# Shaping a minibinder for an Acidipropionibacterium phosphatase domain

The starting design is a 72-residue minibinder that lays its β-sheet against a mostly helical patch of a phosphotyrosine protein phosphatase I domain-containing protein from Acidipropionibacterium. The structures and binding effects described here are all computed, and none has been measured.

The target sequence is: MTFTIHFVCTANICRSAYAGLRAPTVLGRGFDCSSSGIQARPGLPMDPQMAAQLRTRGIRAGGHLSRPTAAGDVREADLVLTMASWHRTLILEEWPEAVTRVFTLPQFVASARSTPLAEAGTSRGGIIGSAYRHRVPARSVGDVTDPYGRGPEAAGACALTLDKLLIELDDLLTPPRPPRRAAD

The binder starts as: MITKRFDLPNGKKVIVKIEYVSPPPPAILILLRNDNGDDDNHEGFKADDILVPKKDFPKVDLLGLAEAFAAA

In silico complex, binder last:
């Protein structure tokens, strides 16, 4: 059974578009990743500077088209990860029943890390439920900054931030495995 | 969803939104956020959420929650 993750930002041309295409290369098989934007126009390609960041990682962005967040995206995903706190709040105002599985990406990482690791399970549903019960306020960990229109250095910084968060997400959602080398 | 707006003595404004949610057990989602009046400027955006068992919702002091939210 595939675990579904839906990434959300504003326009679905930078942050969530990058995360949706990058995440499968970090998380591997067993995950189905998608993205949308809470204020997206449909049919726009990925921002060229963010697409360049994907290319340096061996990933093609040519198939991405922006789309607005729909009810099916929120209701059918196992986990919804937004780039900013206000994205999360707008989703919850529209689809409040999703409250226990919608987080900002930084908030989810922090919340899941603050949970006792001996909580046992390899169950991803248990990890998400525990992250909600022990959630930190999204404002305490900050948002993923919008890189749009700020040049290639901002796009690069955004891509690095997202890569770090996706690696942490993988560590939190993947069954126990041998320790990696110590972080540099 | 029920929306209440609180204009607090310090000039801060808090929007409180309330919705019944399923699945079991029955619960009430209480969303709190500041009202900065600018949809295109999310600088200073602040929000919180509380999930309360339905049976406990009559005990909830919404003004008190709004005041605590604004003070934090």
């Amino acid at each position: 059974m595939t675990f579904t993750i839906h990434f959300v930002c504003t326009a679905n041309i930078c942050r969530s578009a990058y995360a949706g295409l990058r995440a499968p290369t970090v998380l591997g098989r067993g995950f189905d990743c998608s993205s949308s934007g809470i204020q997206a126009r449909p049919g726009l390609p990925m921002d060229p500077q963010m697409a360049a960041q994907l290319r340096t990682r061996g990933i093609r962005a040519g198939g991405h088209l922006s789309r607005p967040t729909a009810a099916g995206d929120v209701r059918e995903a196992d986990l919804v990860l937004t780039m900013a706190s206000w994205h999360r709040t707008l989703i919850l105002e529209e689809w409040p029943e999703a409250v226990t599985r919608v987080f900002t990406l930084p908030q989810f990482v922090a919340s899941a890390r603050s949970t006792p690791l001996a909580e046992a399970g390899t169950s991803r549903g248990g990890i998400i439920g525990s992250a909600y019960r022990h959630r930190v306020p999204a404002r305490s960990v900050g948002d993923v900054t919008d890189p749009y229109g700020r040049g290639p250095e901002a796009a690069g910084a955004c891509a690095l931030t997202l890569d770090k968060l996706l690696i942490e997400l993988d560590d939190l959602l993947t069954p126990p495995r041998p320790p990696r080398r110590a972080a540099d | 969803m029920i929306t209440k707006r609180f204009d607090l003595p310090n000039g801060k404004k808090v929007i409180v939104k309330i919705e019944y949610v399923s699945p079991p057990p029955p619960a009430i989602l209480i969303l709190l956020r500041n009202d900065n009046g600018d949809d295109d400027n999310h600088e200073g955006f602040k929000a919180d959420d509380i999930l309360v068992p339905k049976k406990d919702f009559p005990k909830v002091d919404l003004l008190g929650l709004a005041e605590a939210f604004a003070a934090a």

The binder's second and third strands cover target residues L92, E93, P96, E97 and V99. A loop rests against the target's S85, W86 and T89, while the fourth strand reaches R88, Y132, R135 and R139. Each candidate carries mutations in the binder and is compared with the baseline, the best design so far.

## 1. E19S, D49K and L51V

Binder E19 rests on target P96, D49 forms salt bridges with target R88 and R135, and L51 lies against target V99 and Y132. Is the target predicted to be bound less tightly after E19S, D49K and L51V?

Yes, much less tightly, and no reliable pose emerges. Lysine between arginines probably swaps attraction for repulsion, though the other mutations may contribute.

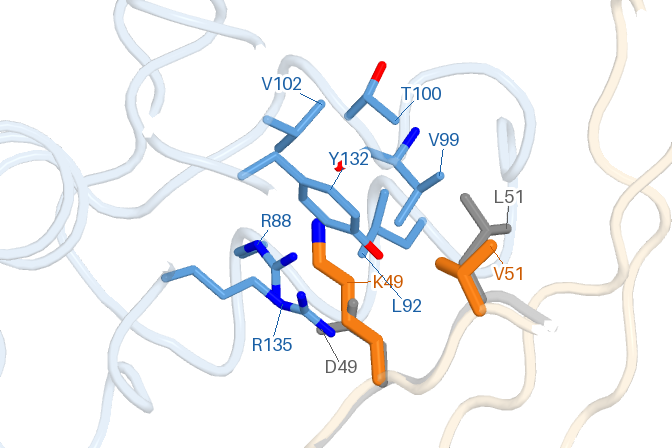
D49K and L51V are overlaid on the baseline pose near target R88, V99, Y132 and R135, with old side chains gray, new ones orange and target residues blue. Each close-up shows one of several predicted models, with close polar atoms joined by dashes; some don't hold up in repeat predictions, and the text doesn't count them.

## 2. H42L and D49Q

Binder H42 touches target W86, and D49 supplements its salt bridges with a hydrogen bond to target Y132. What do H42L and D49Q do to predicted binding?

They impair it severely, leaving the placement uncertain. Glutamine can hydrogen bond but lacks the charge to pair with arginine, which may explain part of the loss.

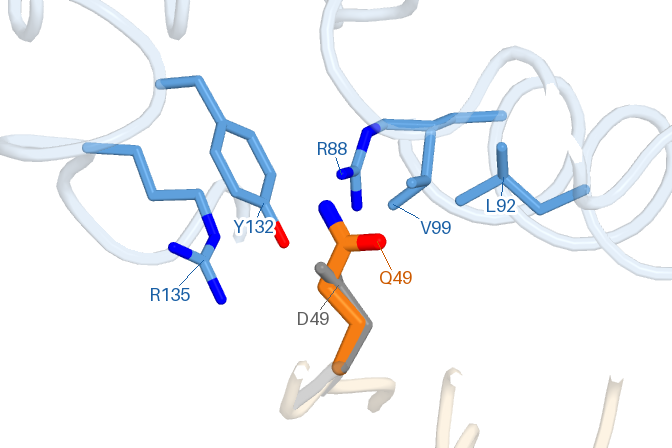
D49Q is overlaid on the baseline pose near target R88, Y132 and R135.

## 3. L51Y

Binder L51 makes hydrophobic contact with target V99 and Y132. Does L51Y show higher predicted affinity than the baseline?

No, far lower, with no dependable pose. A rigid aromatic ring may be too bulky for this spot.

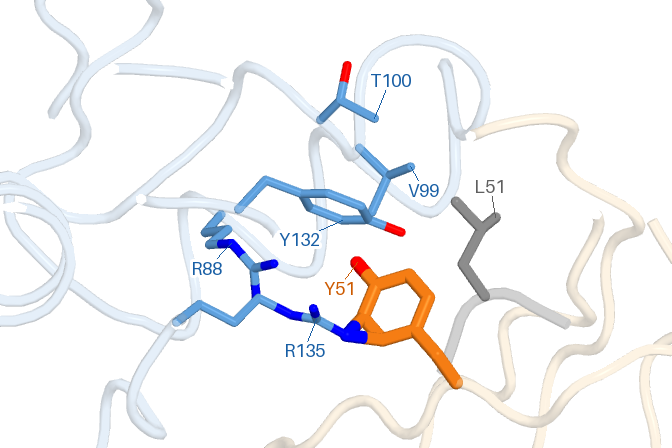
L51Y is shown near target V99, Y132 and R135.

## 4. K17Y, V21H and L31I

Binder K17 pairs with target E93, V21 touches target P96 and E97, and L31 sits on target L92 and E93. Should we expect weaker binding after K17Y, V21H and L31I?

Yes, much weaker. The complex is too uncertain to read contacts from, so the cause could lie in any of these mutations.

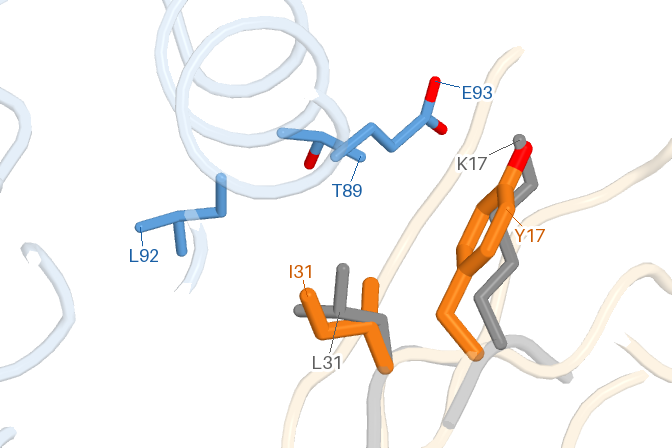
L31I and K17Y are shown beside target T89, L92 and E93.

## 5. F45Y and D49Y

Binder F45 lies across target S85, W86 and T89, while D49 engages target R88 and R135. How do F45Y and D49Y affect computed binding?

They weaken it greatly, and the binder finds no clear position. F45Y only adds a hydroxyl, whereas D49Y removes a charge and adds a ring, making it the likelier cause.

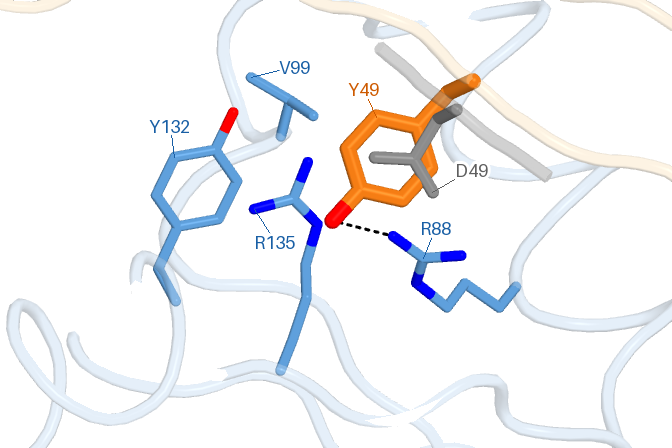
D49Y is shown among target R88, Y132 and R135.

## 6. R33F, D49E and I50V

Binder R33 forms a salt bridge with target E93, D49 pairs with target R88 and R135, and I50 grazes R135. Do R33F, D49E and I50V raise predicted affinity?

No, it falls sharply, without a trustworthy pose. Glutamate keeps the charge at 49, so either its extra length or the accompanying mutations may be responsible.

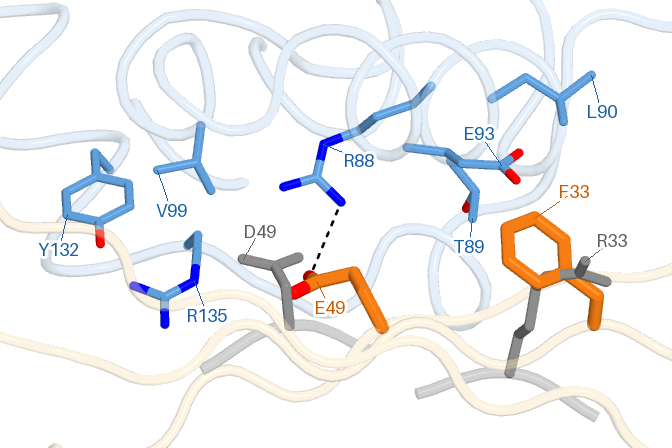
D49E and R33F are shown with target R88, T89, E93 and R135.

## 7. V21Y

Binder V21 sits against target P96 and E97. Is the modelled grip looser after V21Y?

Yes, it is looser. The tyrosine touches E97 and V99 but leaves P96, suggesting that a compact side chain fits the proline better.

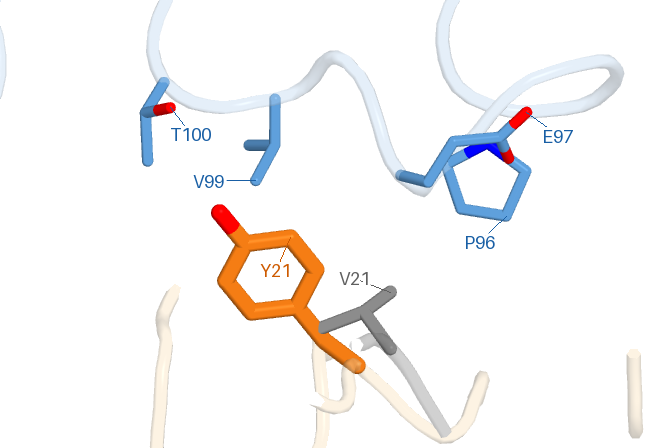
V21Y is shown beside target P96, E97 and V99.

## 8. R33K and D49W

Binder R33 pairs with target E93, and D49 with target R88 and R135. What happens to predicted binding with R33K and D49W?

It deteriorates badly, and the pose becomes unreliable. Lysine preserves the charge at 33, so suspicion falls mainly on the large, neutral tryptophan.

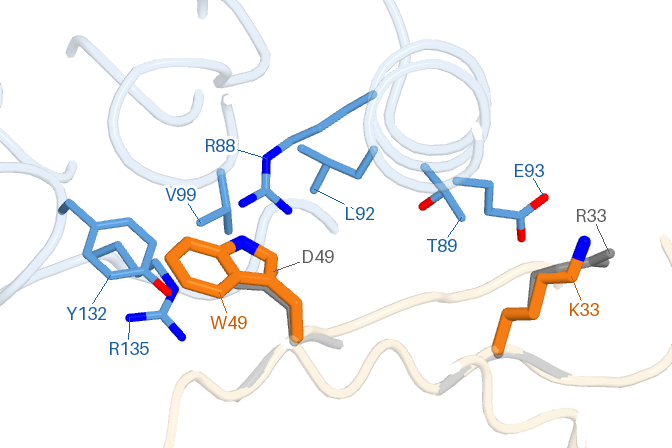
D49W and R33K are overlaid on the baseline pose near target R88, E93 and R135.

## 9. H42Y

Binder H42 leans on target W86 from a loop. Does H42Y improve on the baseline's expected affinity?

No, it falls far short, with no convincing placement. Tyrosine could in principle stack on tryptophan, and the contacts do not explain the loss.

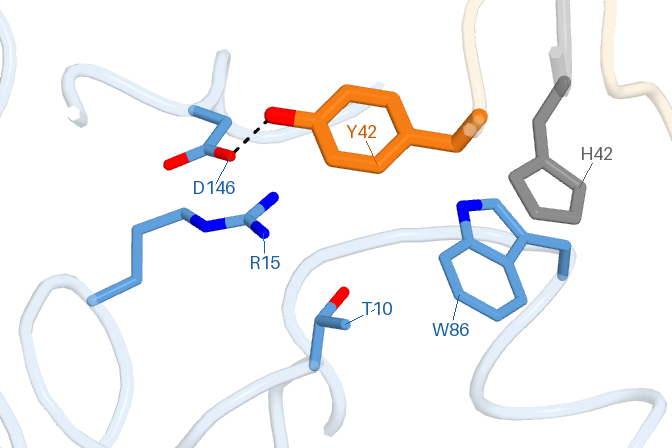
H42Y is shown with target R15, W86 and D146.

## 10. R33E and L51D

Binder R33 offsets the charge of target E93, and L51 covers target V99 and Y132. Will predicted binding be weaker after R33E and L51D?

Yes, far weaker, and no firm pose remains. Glutamate may repel E93, while the short aspartate probably gives up hydrophobic contact.

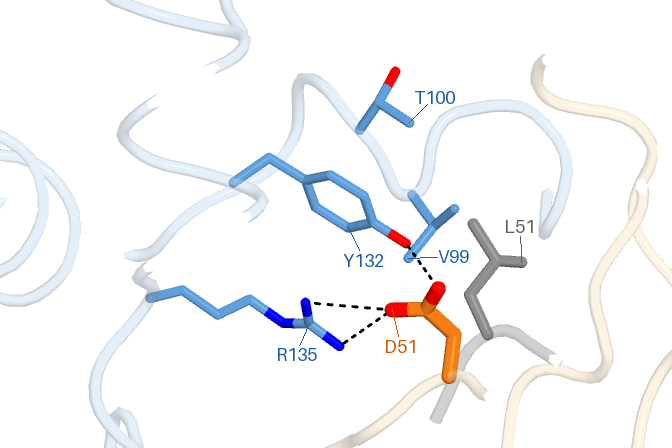
L51D is shown near target V99, Y132 and R135.

## 11. F45L and D49W

Binder F45 covers target S85, W86 and T89, and D49 links target R88 and R135. What do F45L and D49W do to modelled binding?

They reduce it drastically, leaving the docking in doubt. Every replacement of D49 so far accompanies a large loss, though always alongside other mutations.

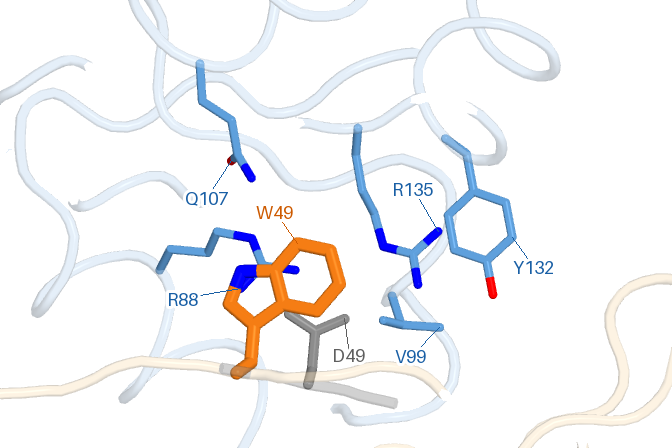
D49W is shown among target R88, Y132 and R135.

## 12. L51E

Binder L51 contacts target V99 and Y132. Does L51E have higher predicted affinity than the baseline?

No, the two are comparable, so the starting design remains the baseline. E51 lies against Y132, hydrogen bonds to it and forms a salt bridge with target R135. These gains may offset the loss of its V99 contact and of the contact between binder H42 and target W86.

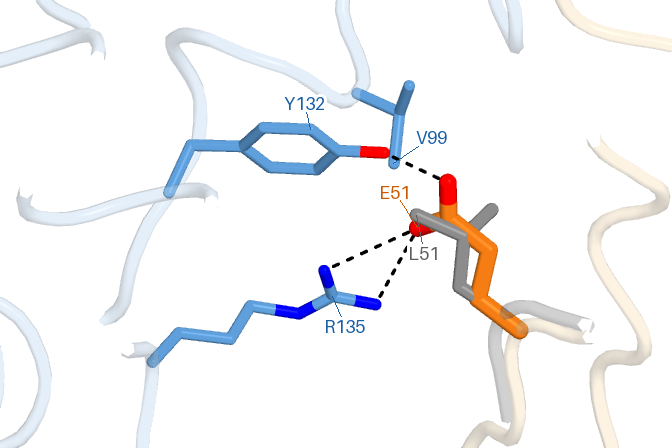
L51E is shown near target V99, Y132 and R135, with the old binder overlaid on the new pose.

## 13. R33F

Binder R33 meets target E93 through a salt bridge. Is the target expected to be held less tightly after R33F alone?

No, more tightly, and this candidate becomes the baseline. The ring settles against target T89 and E93, and the binder shifts, bringing its P23 onto target V99 and Y132. Covering this surface may be worth more than the salt bridge. The result also points toward D49E or I50V as the trouble in candidate 6.

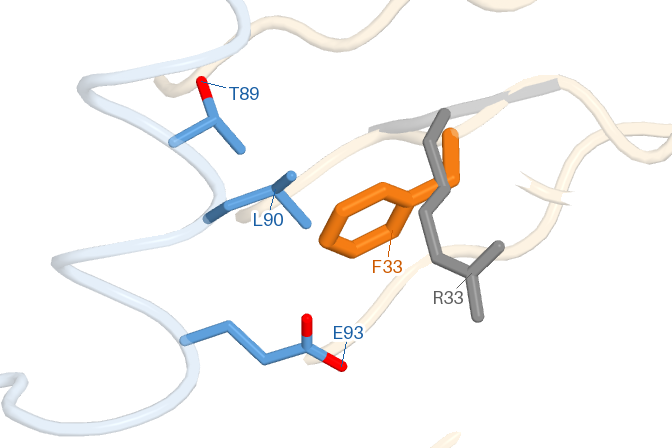
R33F is shown near target T89, L90 and E93, with the old binder overlaid on the new pose.

## 14. L31V and A72L

Binder L31 now touches target T89, L92 and E93, while A72 only brushes target R139. How do L31V and A72L change predicted binding?

They weaken it greatly. V31 reaches only E93, L72 makes no lasting contact, and binder F33 loses T89 and E93. Valine is probably too short to support this patch, although its effect is not isolated.

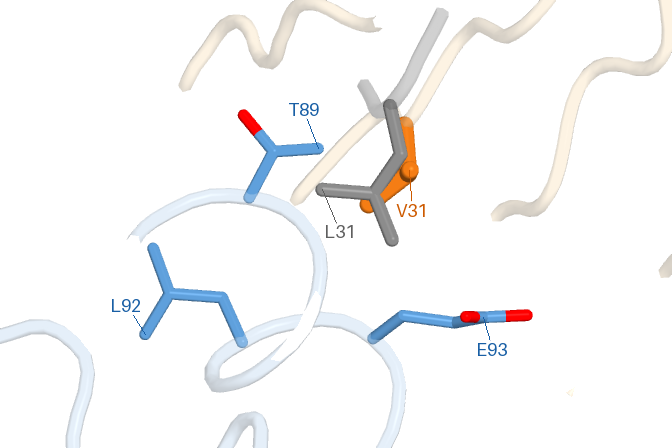
L31V is shown beside target T89, L92 and E93.

## 15. K17V, V21I and F33Y

Binder K17 pairs with target E93, V21 touches target P96 and V99, and F33 covers target T89 and E93. Do K17V, V21I and F33Y enhance computed affinity?

Yes, and all three enter the baseline. The pose shifts again, with I21 on P96 and E97 and V17 only just reaching E93. Y33 keeps the ring contacts and adds a hydrogen bond to E93, which may compensate for the lost salt bridge. No one mutation can take the credit.

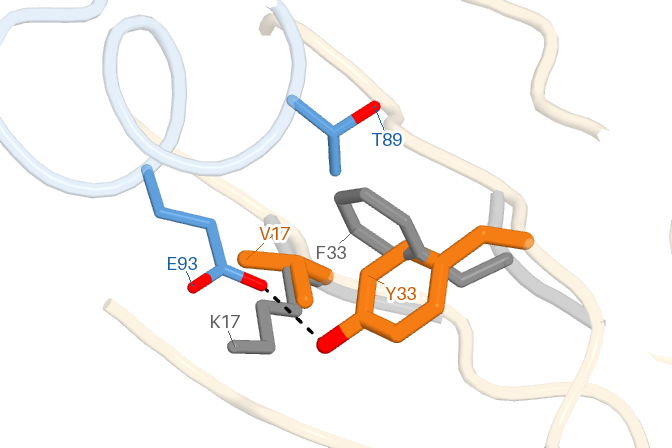
F33Y and K17V are shown near target T89 and E93, with the old binder overlaid on the new pose.

## 16. E19L and A27R

Binder E19 lies against target E93 and P96, while A27 has no consistent contact. Is binding predicted to loosen after E19L and A27R?

No, it tightens, and both mutations join the baseline. L19 touches the same residues, and R27 also makes no consistent contact. Leucine plausibly suits the proline and removes repulsion with E93, though R27 could help indirectly.

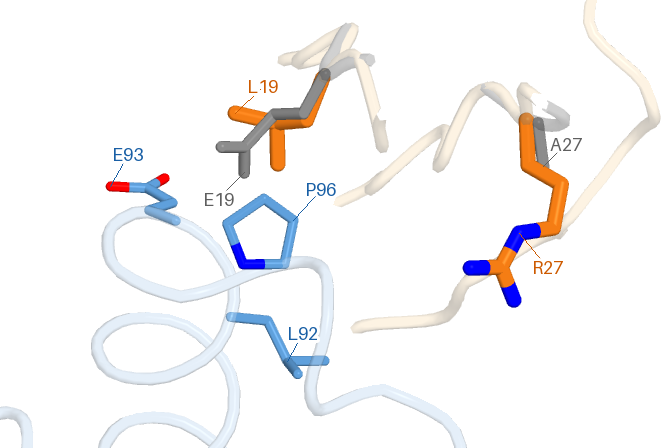
E19L and A27R are shown with target L92, E93 and P96.

## 17. L29M, F45D and L51F

Binder L29 rests on target P96 and V99, F45 on target S85, W86 and T89, and L51 on V99. What do L29M, F45D and L51F do to expected binding?

They impair it severely, and the pose is unresolved. Aspartate removes the ring beside W86, and F51 may crowd its site as Y51 seems to.

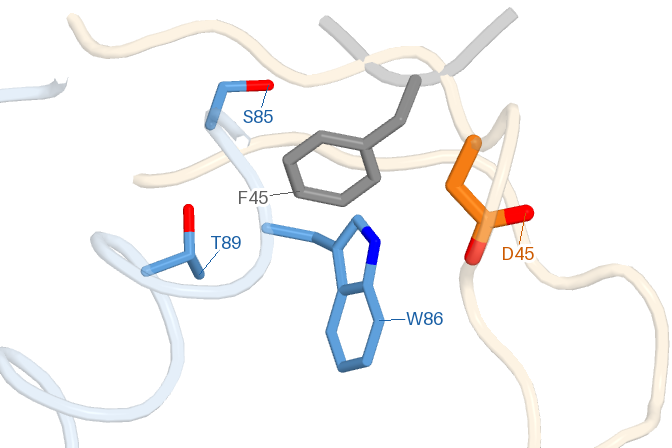
F45D is shown beside target S85, W86 and T89.

## 18. K46V, D49Q and F69D

Binder K46 and F69 both lie against target R139, and D49 still pairs with target R88 and R135. Do K46V, D49Q and F69D increase predicted affinity over the baseline?

No, it drops steeply, with no credible pose. Neutralizing D49 while disturbing the contacts around R139 probably strips too much from this edge.

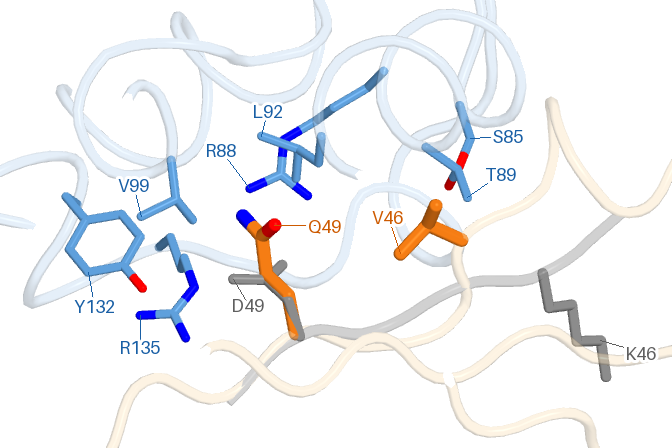
D49Q and K46V are overlaid on the baseline pose near target R88, Y132 and R135.

## What this target wants

Candidate 16 is the best design overall, with a confidently modelled interface and far stronger predicted binding than the start. It carries K17V, E19L, V21I, A27R and R33Y.

Its sequence is: MITKRFDLPNGKKVIVVILYISPPPPRILILLYNDNGDDDNHEGFKADDILVPKKDFPKVDLLGLAEAFAAA

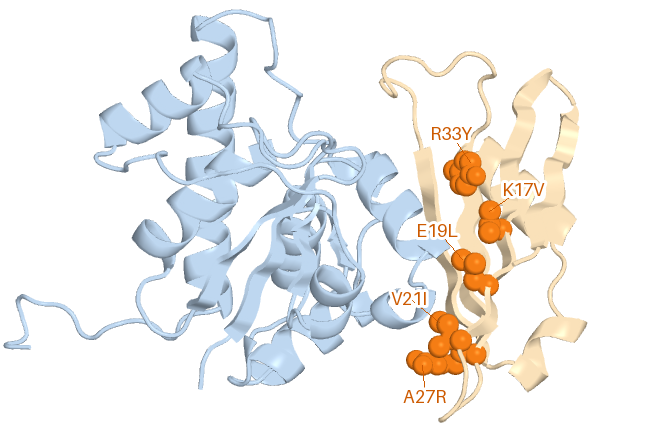
The final complex shows the target in pale blue and the binder in pale orange, with side chains that differ from the start as orange spheres.

The predictions favor aliphatic side chains at binder positions 19, 21, 29 and 31, covering target L92, E93, P96 and V99. At 33 they favor an aromatic ring against target T89, with tyrosine also hydrogen bonding to E93. Salt bridges to E93 appear dispensable.

They also favor keeping binder D49 between target R88 and R135, although it is never mutated alone. Binder H42 and F45 remain against target W86, and K46 and F69 against target R139. Position 51 accepts leucine or glutamate.

The clearest things to avoid are tyrosines at binder positions 21, 42 and 51, each of which lowers predicted binding by itself. Shortening L31 or replacing D49 also looks risky, on the evidence of combined mutations.